A protein surface rich in arginine and lysine, with a few exposed hydrophobic side chains among them, poses a problem of solvation: a binder must repay each polar group for the water it displaces. This site belonged to a resolvase HTH domain-containing protein from Streptosporangiaceae.

Target sequence: MAGRRPKIDRVQLGRLVEAGWSVQELAERFGVSESGVLQAKRAAGLSKAMLDHSRAIPWRLRAEHRQSGPATNLRNLSAVAQGRKIPEEKLNTALRWARRLVDGGLDIAYRPEDGFCEITASEDSHIAALLADVRRVVEE

Starting 68-residue minibinder: QGAGRGSPQFLRLRDVYLDRFMIDDDEDDEVIANLLAEALAAQYSDEQVAAMSEEELAALLQAEYARQ

Folding the sequences together gives this model.
Amino acid sequence: MAGRRPKIDRVQLGRLVEAGWSVQELAERFGVSESGVLQAKRAAGLSKAMLDHSRAIPWRLRAEHRQSGPATNLRNLSAVAQGRKIPEEKLNTALRWARRLVDGGLDIAYRPEDGFCEITASEDSHIAALLADVRRVVEE
Amino acid sequence: QGAGRGSPQFLRLRDVYLDRFMIDDDEDDEVIANLLAEALAAQYSDEQVAAMSEEELAALLQAEYARQ
């Protein structure tokens, strides 16, 4: 059937999305483009809002640093501060990390040549401000 | 003239997405970044993207995501 877009079963789409299937895997499974998968997810109400993490990660990261432990923890805290629910174990990991820094009088910083590094906190501590934002959401 | 995935505006748009936005736990981020950057790189020249602030580029990416 040339020129026809395959119909995506919304129930099966929802099940595979819930099971963690990627856009690429879904495109292959349903025989559609990756753009077609995104459109189907939107039509089914399965799209998530893009979250802006620039406040939590105000540095331009090199590619090799984007998936580092500090970057992951900062994104998870940022997501929670913006009202996104995340797995409890990821939140607890990020909170323990942030609390350790604050309790130790430390902050997180970034340099392209070094990656993330722990520095002495100032009165304008980045991690303390982010932790306070998260606490406002979680403790309300 | 559509720009390819090697063009300066594509690379800039893709990097803005990867630096600022997350949809899921990174599983789809590279795919989405490429799709949005490709669509916008077909609409805007290198000069236009270079003249935009990071905030303007982020807004373009968000608008394009809503259109997809």

Nothing was assayed, so all structures and effects on binding were model predictions. Each round mutated the best binder so far, called the reference.

Round 1 combined M22E, in the loop after the binder's first helix, with V31T in helix 2. The methionine had rested against target R75, the valine against target E34. The pair was predicted to strengthen binding and entered the reference. E22 made a backbone-to-backbone hydrogen bond with target L51 and also bonded to H53, while T31 touched target V23 as well as E34. Either mutation could have supplied the gain.

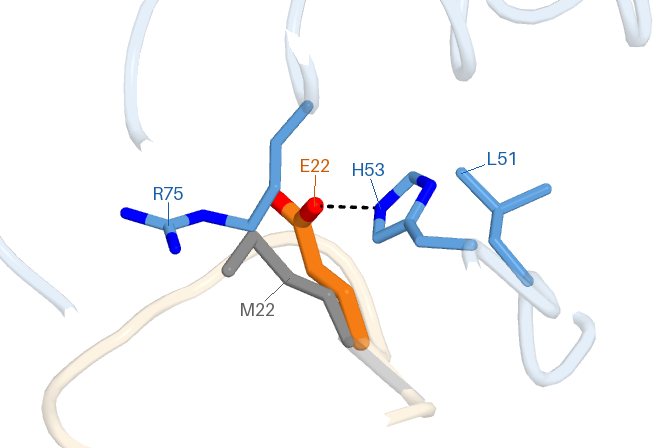
M22E beside target L51, H53 and R75, with the old side chain gray, the new one orange and target residues blue. In every panel, a dashed line is a polar contact in that particular model; the text goes by what most predictions agree on, which may be fewer bonds.

Round 2 introduced D19Y in helix 1 and D24W in the loop, replacing salt bridges to target R66 and K48, respectively. The variant underperformed in silico. Y19 lay against target R60, and W24 against target R66, Q67, A71 and R75. These ring contacts perhaps failed to repay the lost charge pairs and the loss of binder E22's bond to target H53.

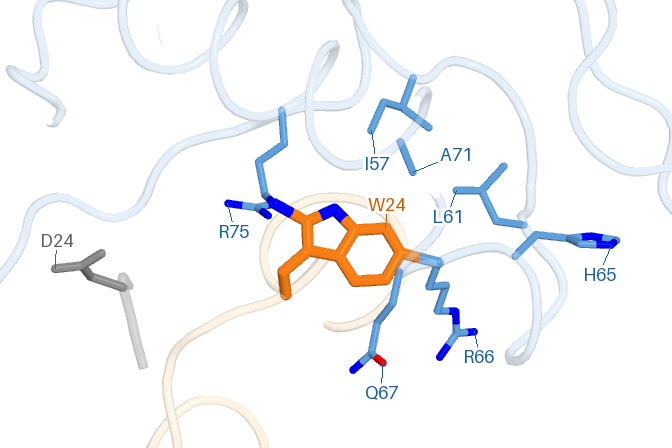
D24W near target R66, Q67, A71 and R75, with the old binder laid onto the new pose.

In round 3, R20S shortened a helix 1 residue that had lain along target D52 and S54 and formed a salt bridge with the former. The change was computed to be unfavorable. Serine retained only the backbone hydrogen bond to target H53, suggesting that side-chain contact mattered here.

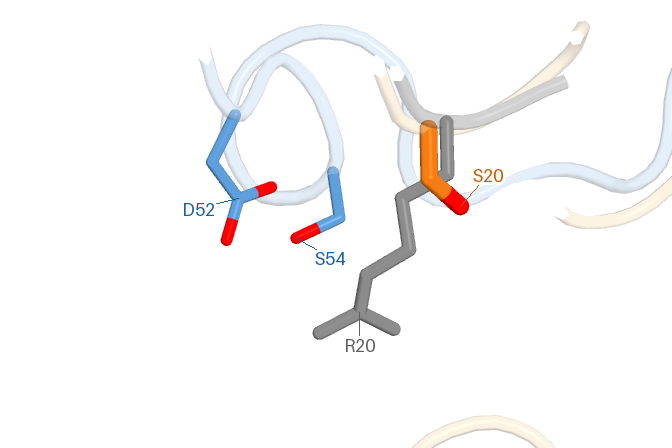
R20S beside target D52 and S54.

Round 4 paired D15M in helix 1 with D28G in helix 2. D15 had formed a salt bridge with target R66, and D28 a hydrogen bond to the backbone of target V23. The result was predicted to be neutral, and the reference stood. Neither replacement held a steady contact, so both aspartates appeared dispensable.

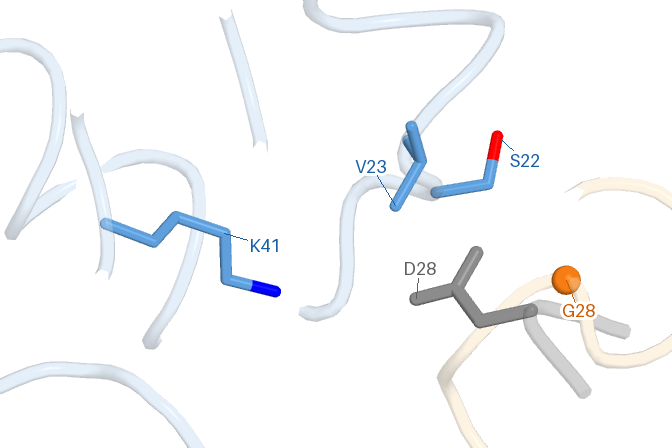
D28G near target S22, V23 and K41.

Round 5 made D26T at a loop position that had only grazed target Q67. Predicted binding was essentially unchanged, and the mutation was not kept. Threonine found no lasting partner, and there had probably been little to lose.

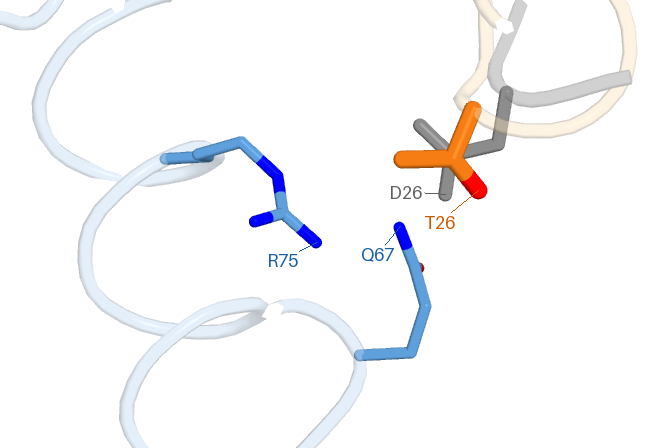
D26T near target Q67 and R75.

Round 6 brought D15Y, D28Y and Q68E. The aspartates had engaged target R66 and V23, while the terminal Q68 had hydrogen-bonded to target S35 and R42. This variant was predicted to bind worse. Y15 bonded to target R60 and Y28 to the backbone of target W21 and S22, but E68 merely brushed target Q39 and R42. Since losing both aspartates had been tolerated, tyrosine bulk or the loosened terminus seemed the likelier cost.

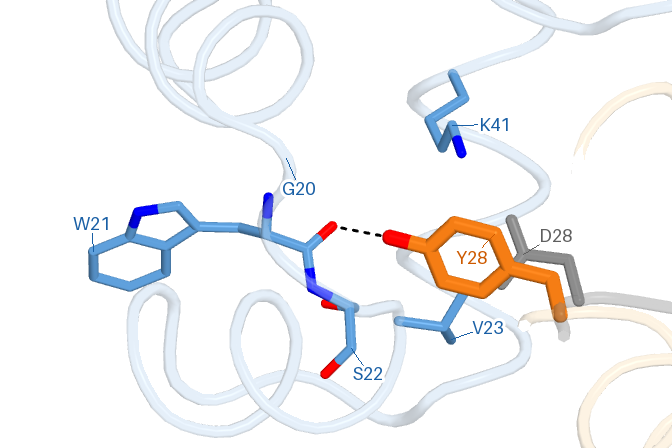
D28Y beside target W21, S22, V23 and K41.

Round 7 joined D15Q, at the salt bridge to target R66, with L35K in helix 2, where leucine had leaned on target E34 and L38. The combination was predicted to be deleterious. Q15 still hydrogen-bonded to target R66, whereas K35 scarcely reached target S35. Lost nonpolar contact at binder position 35 was a plausible cause, though it was not isolated.

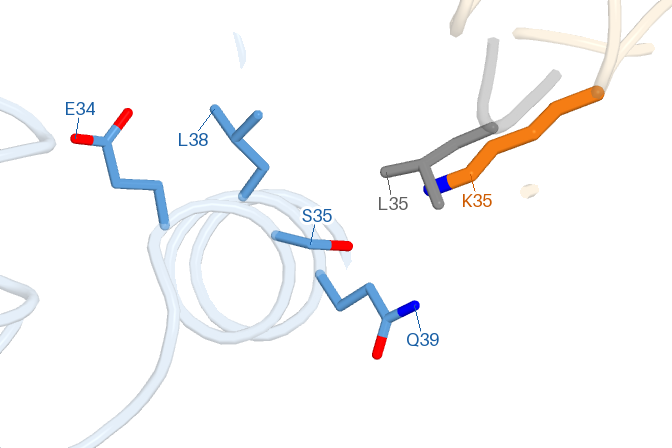
L35K near target E34, S35, L38 and Q39.

In round 8, I23E placed a charge on a loop residue that had touched target M50. It was computed to be favorable and was carried forward. E23 formed a salt bridge with target R84 and a hydrogen bond with H53, while binder E22 shifted from target L51 and H53 to Q67. A carboxylate able to satisfy both a cation and a histidine probably suited this spot better than a hydrocarbon.

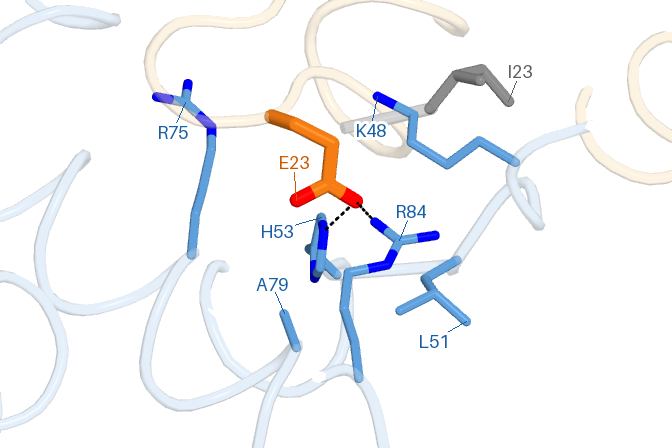
I23E near target H53, R75 and R84, with the old binder laid onto the new pose.

Round 9 tried E23Y, replacing that partner of target H53 and R84. The mutation was predicted to weaken binding. Tyrosine settled against target L51 and made neither polar interaction, supporting the inference that the carboxylate mattered more than size.

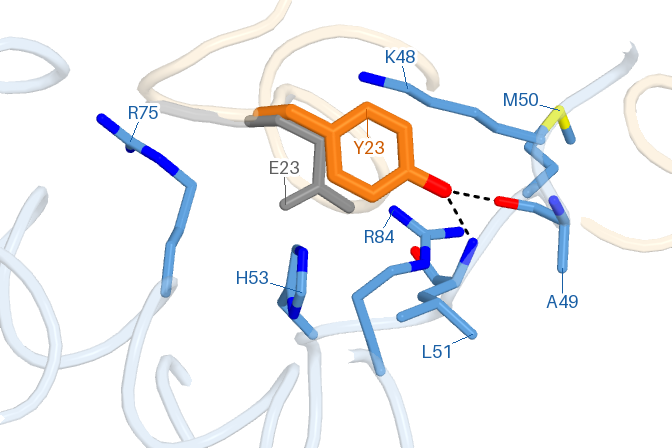
E23Y among target L51, H53 and R84.

Round 10 combined L18Q in helix 1 with E22D and T31E. L18 had contacted target R66, E22 target Q67 and R75, and T31 target V23 and E34. The variant was predicted to bind far worse. Q18 hydrogen-bonded to target R66, and D22 bonded to target H53 while keeping the R75 salt bridge, but E31 sat close to the like-charged target E34. Repulsion was a reasonable suspect, although the loop also lost contacts with target T72 and N76.

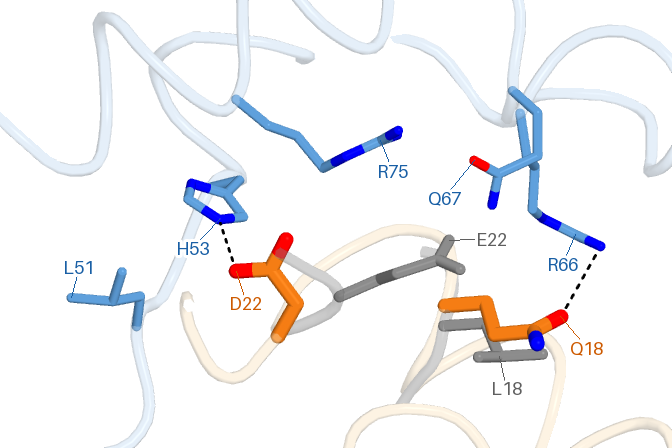
E22D and L18Q near target H53, R66, Q67 and R75.

Round 11 comprised Y17I, D26E and D28Y. In the reference, Y17 of helix 1 covered target M50, and D26 and D28 formed salt bridges with target K48 and K41. The set was computed to be strongly unfavorable. I17 had no stable contact, E26 only skimmed target Q67, and Y28 lay against target V23 and L38. Binder D25 also lost its bridge to target K90, so several losses may have added up.

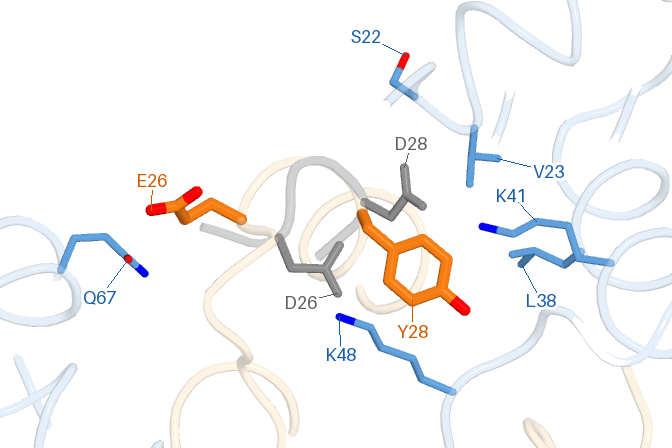
D28Y and D26E near target V23, L38, K41, K48 and Q67.

Round 12 made D15E, D19F and Q68M. Both aspartates had paired with target R66, and Q68 had touched target S35 and L38. The variant performed about as well as the reference in silico and was set aside. E15 lost contact, F19 spread over target S54, P58, W59 and R60, and M68 stayed against target L38. The ring's contacts, with a new bridge from binder E22 to target R66, may have offset the lost charge pairs.

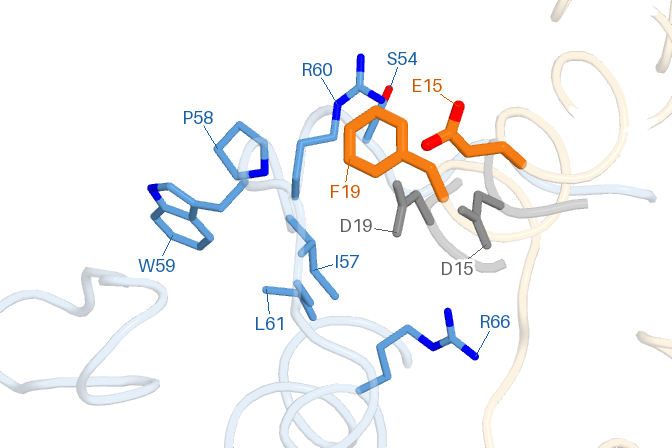
D19F and D15E near target S54, P58, W59, R60 and R66.

Round 13 introduced D19N, E22M and L35V. D19 had paired with target R66, E22 had engaged target Q67 and R75, and L35 had touched target E34. Together they were predicted to be beneficial, giving a new reference. N19 hydrogen-bonded to the backbone of target W59 and L61, the restored M22 lay against target R66 and R75, and V35 nestled among target E34, S35 and L38. An amide can both donate and accept hydrogen bonds, which may have suited the exposed backbone, but no mutation could be credited alone.

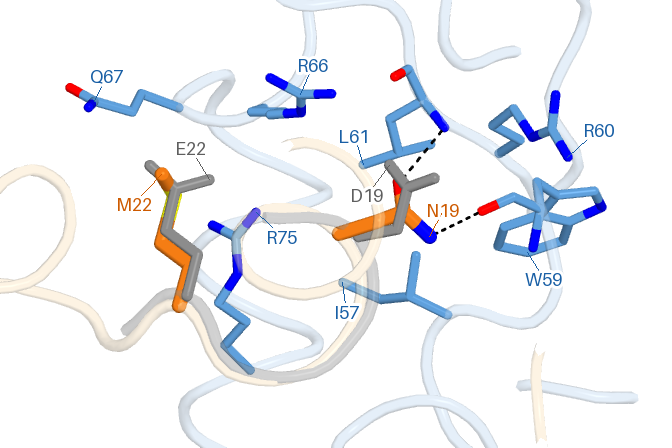
E22M and D19N near target W59, R60, L61, R66 and R75.

In round 14, R20I removed a salt bridge to target D52 and a hydrogen bond to target S54. The effect was computed to be neutral, and arginine stayed. Isoleucine kept the backbone bond to target H53 and, unlike serine, still covered D52 and S54. This position therefore seemed to need bulk more than charge.

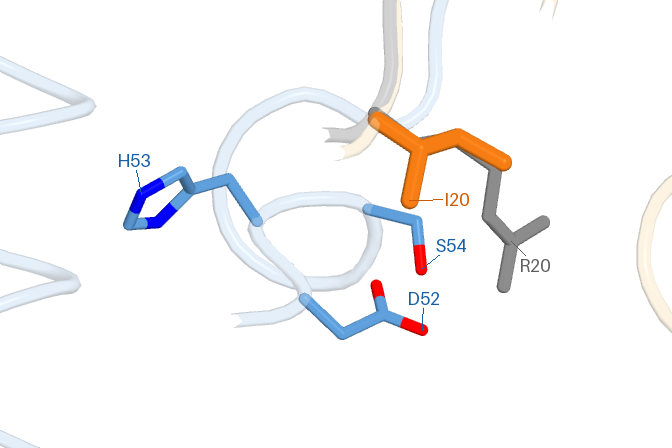
R20I beside target D52, H53 and S54.

Round 15 coupled D24G with A63E in helix 4. D24 had contacted target T72, N76 and K90, whereas A63 had no steady partner. Predicted binding hardly moved, leaving the reference in place. G24 bonded through its backbone to target Q67, and E63 remained unengaged. New contacts elsewhere, including a bridge from binder E54 to target R60, may have compensated.

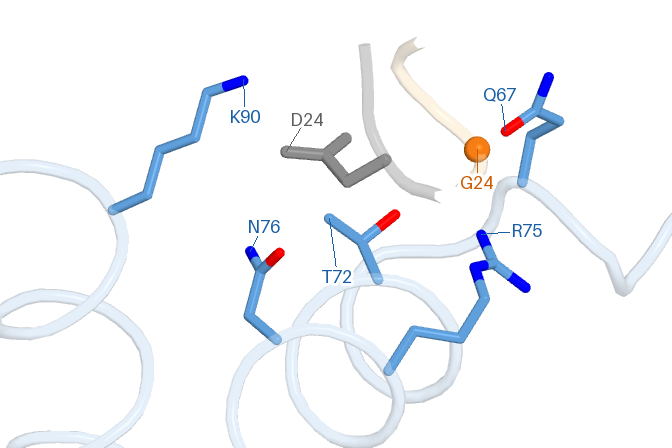
D24G near target Q67, T72, N76 and K90.

Round 16 tested Q62R, where the helix 4 glutamine had rested on target M50. It was predicted to be neutral and was not adopted. Arginine preserved that contact and added a hydrogen bond to the same residue's backbone, while binder D24 lost its bond to target N76. Whether these changes cancelled was unclear.

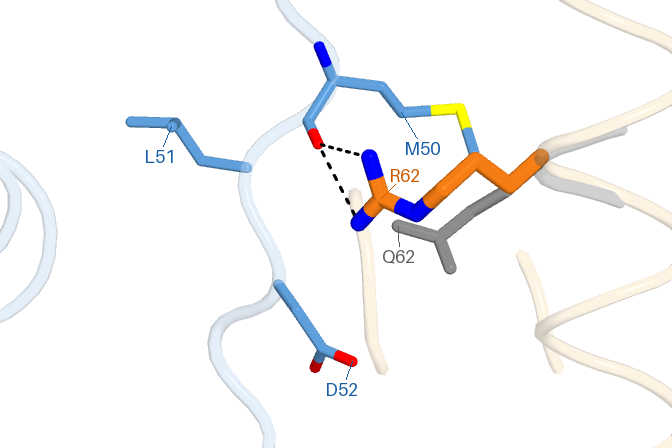
Q62R beside target M50, L51 and D52.

The best design of the series was that of round 13, carrying D19N, I23E, V31T and L35V relative to the start. It was predicted to bind far better than the starting binder, with a confidently modelled interface.

Final sequence: QGAGRGSPQFLRLRDVYLNRFMEDDDEDDETIANVLAEALAAQYSDEQVAAMSEEELAALLQAEYARQ

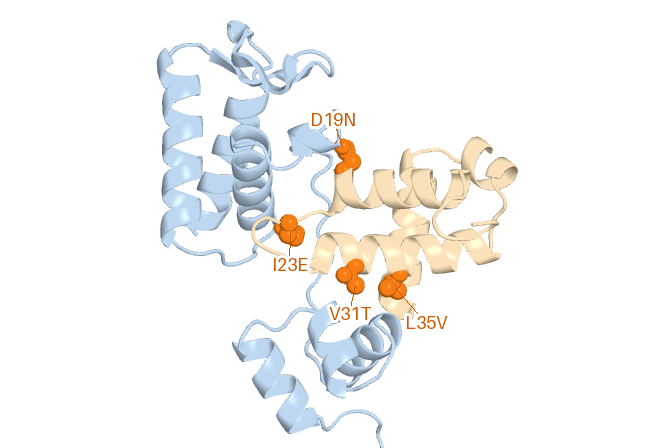
The final complex, with the target pale blue, the binder pale orange and side chains differing from the start as orange spheres.

Overall, the predictions favored an interface built around the end of helix 1 and the acidic loop that followed. The clearest preferences, drawn from single mutations, were for glutamate at binder position 23, facing target H53 and R84, and for a side chain at 20 large enough to cover target D52 and S54. Combined mutations gave less certain support to asparagine at 19 against the target backbone, threonine at 31 and a compact hydrophobic residue at 35. In the best model, binder Y17, F21 and Y65 gathered around target M50, and binder M22 lay against target R66 and R75.

The predictions disfavored serine at binder position 20 and isoleucine or tyrosine at 23. More tentatively, they argued against tyrosine at 28, tryptophan at 24, an acid at 31, lysine at 35 and loss of the ring at 17. Binder positions 15, 24, 26 and 28 could each give up their charge in some variant, so even on this basic surface, the placement of a carboxylate appeared to matter more than total negative charge.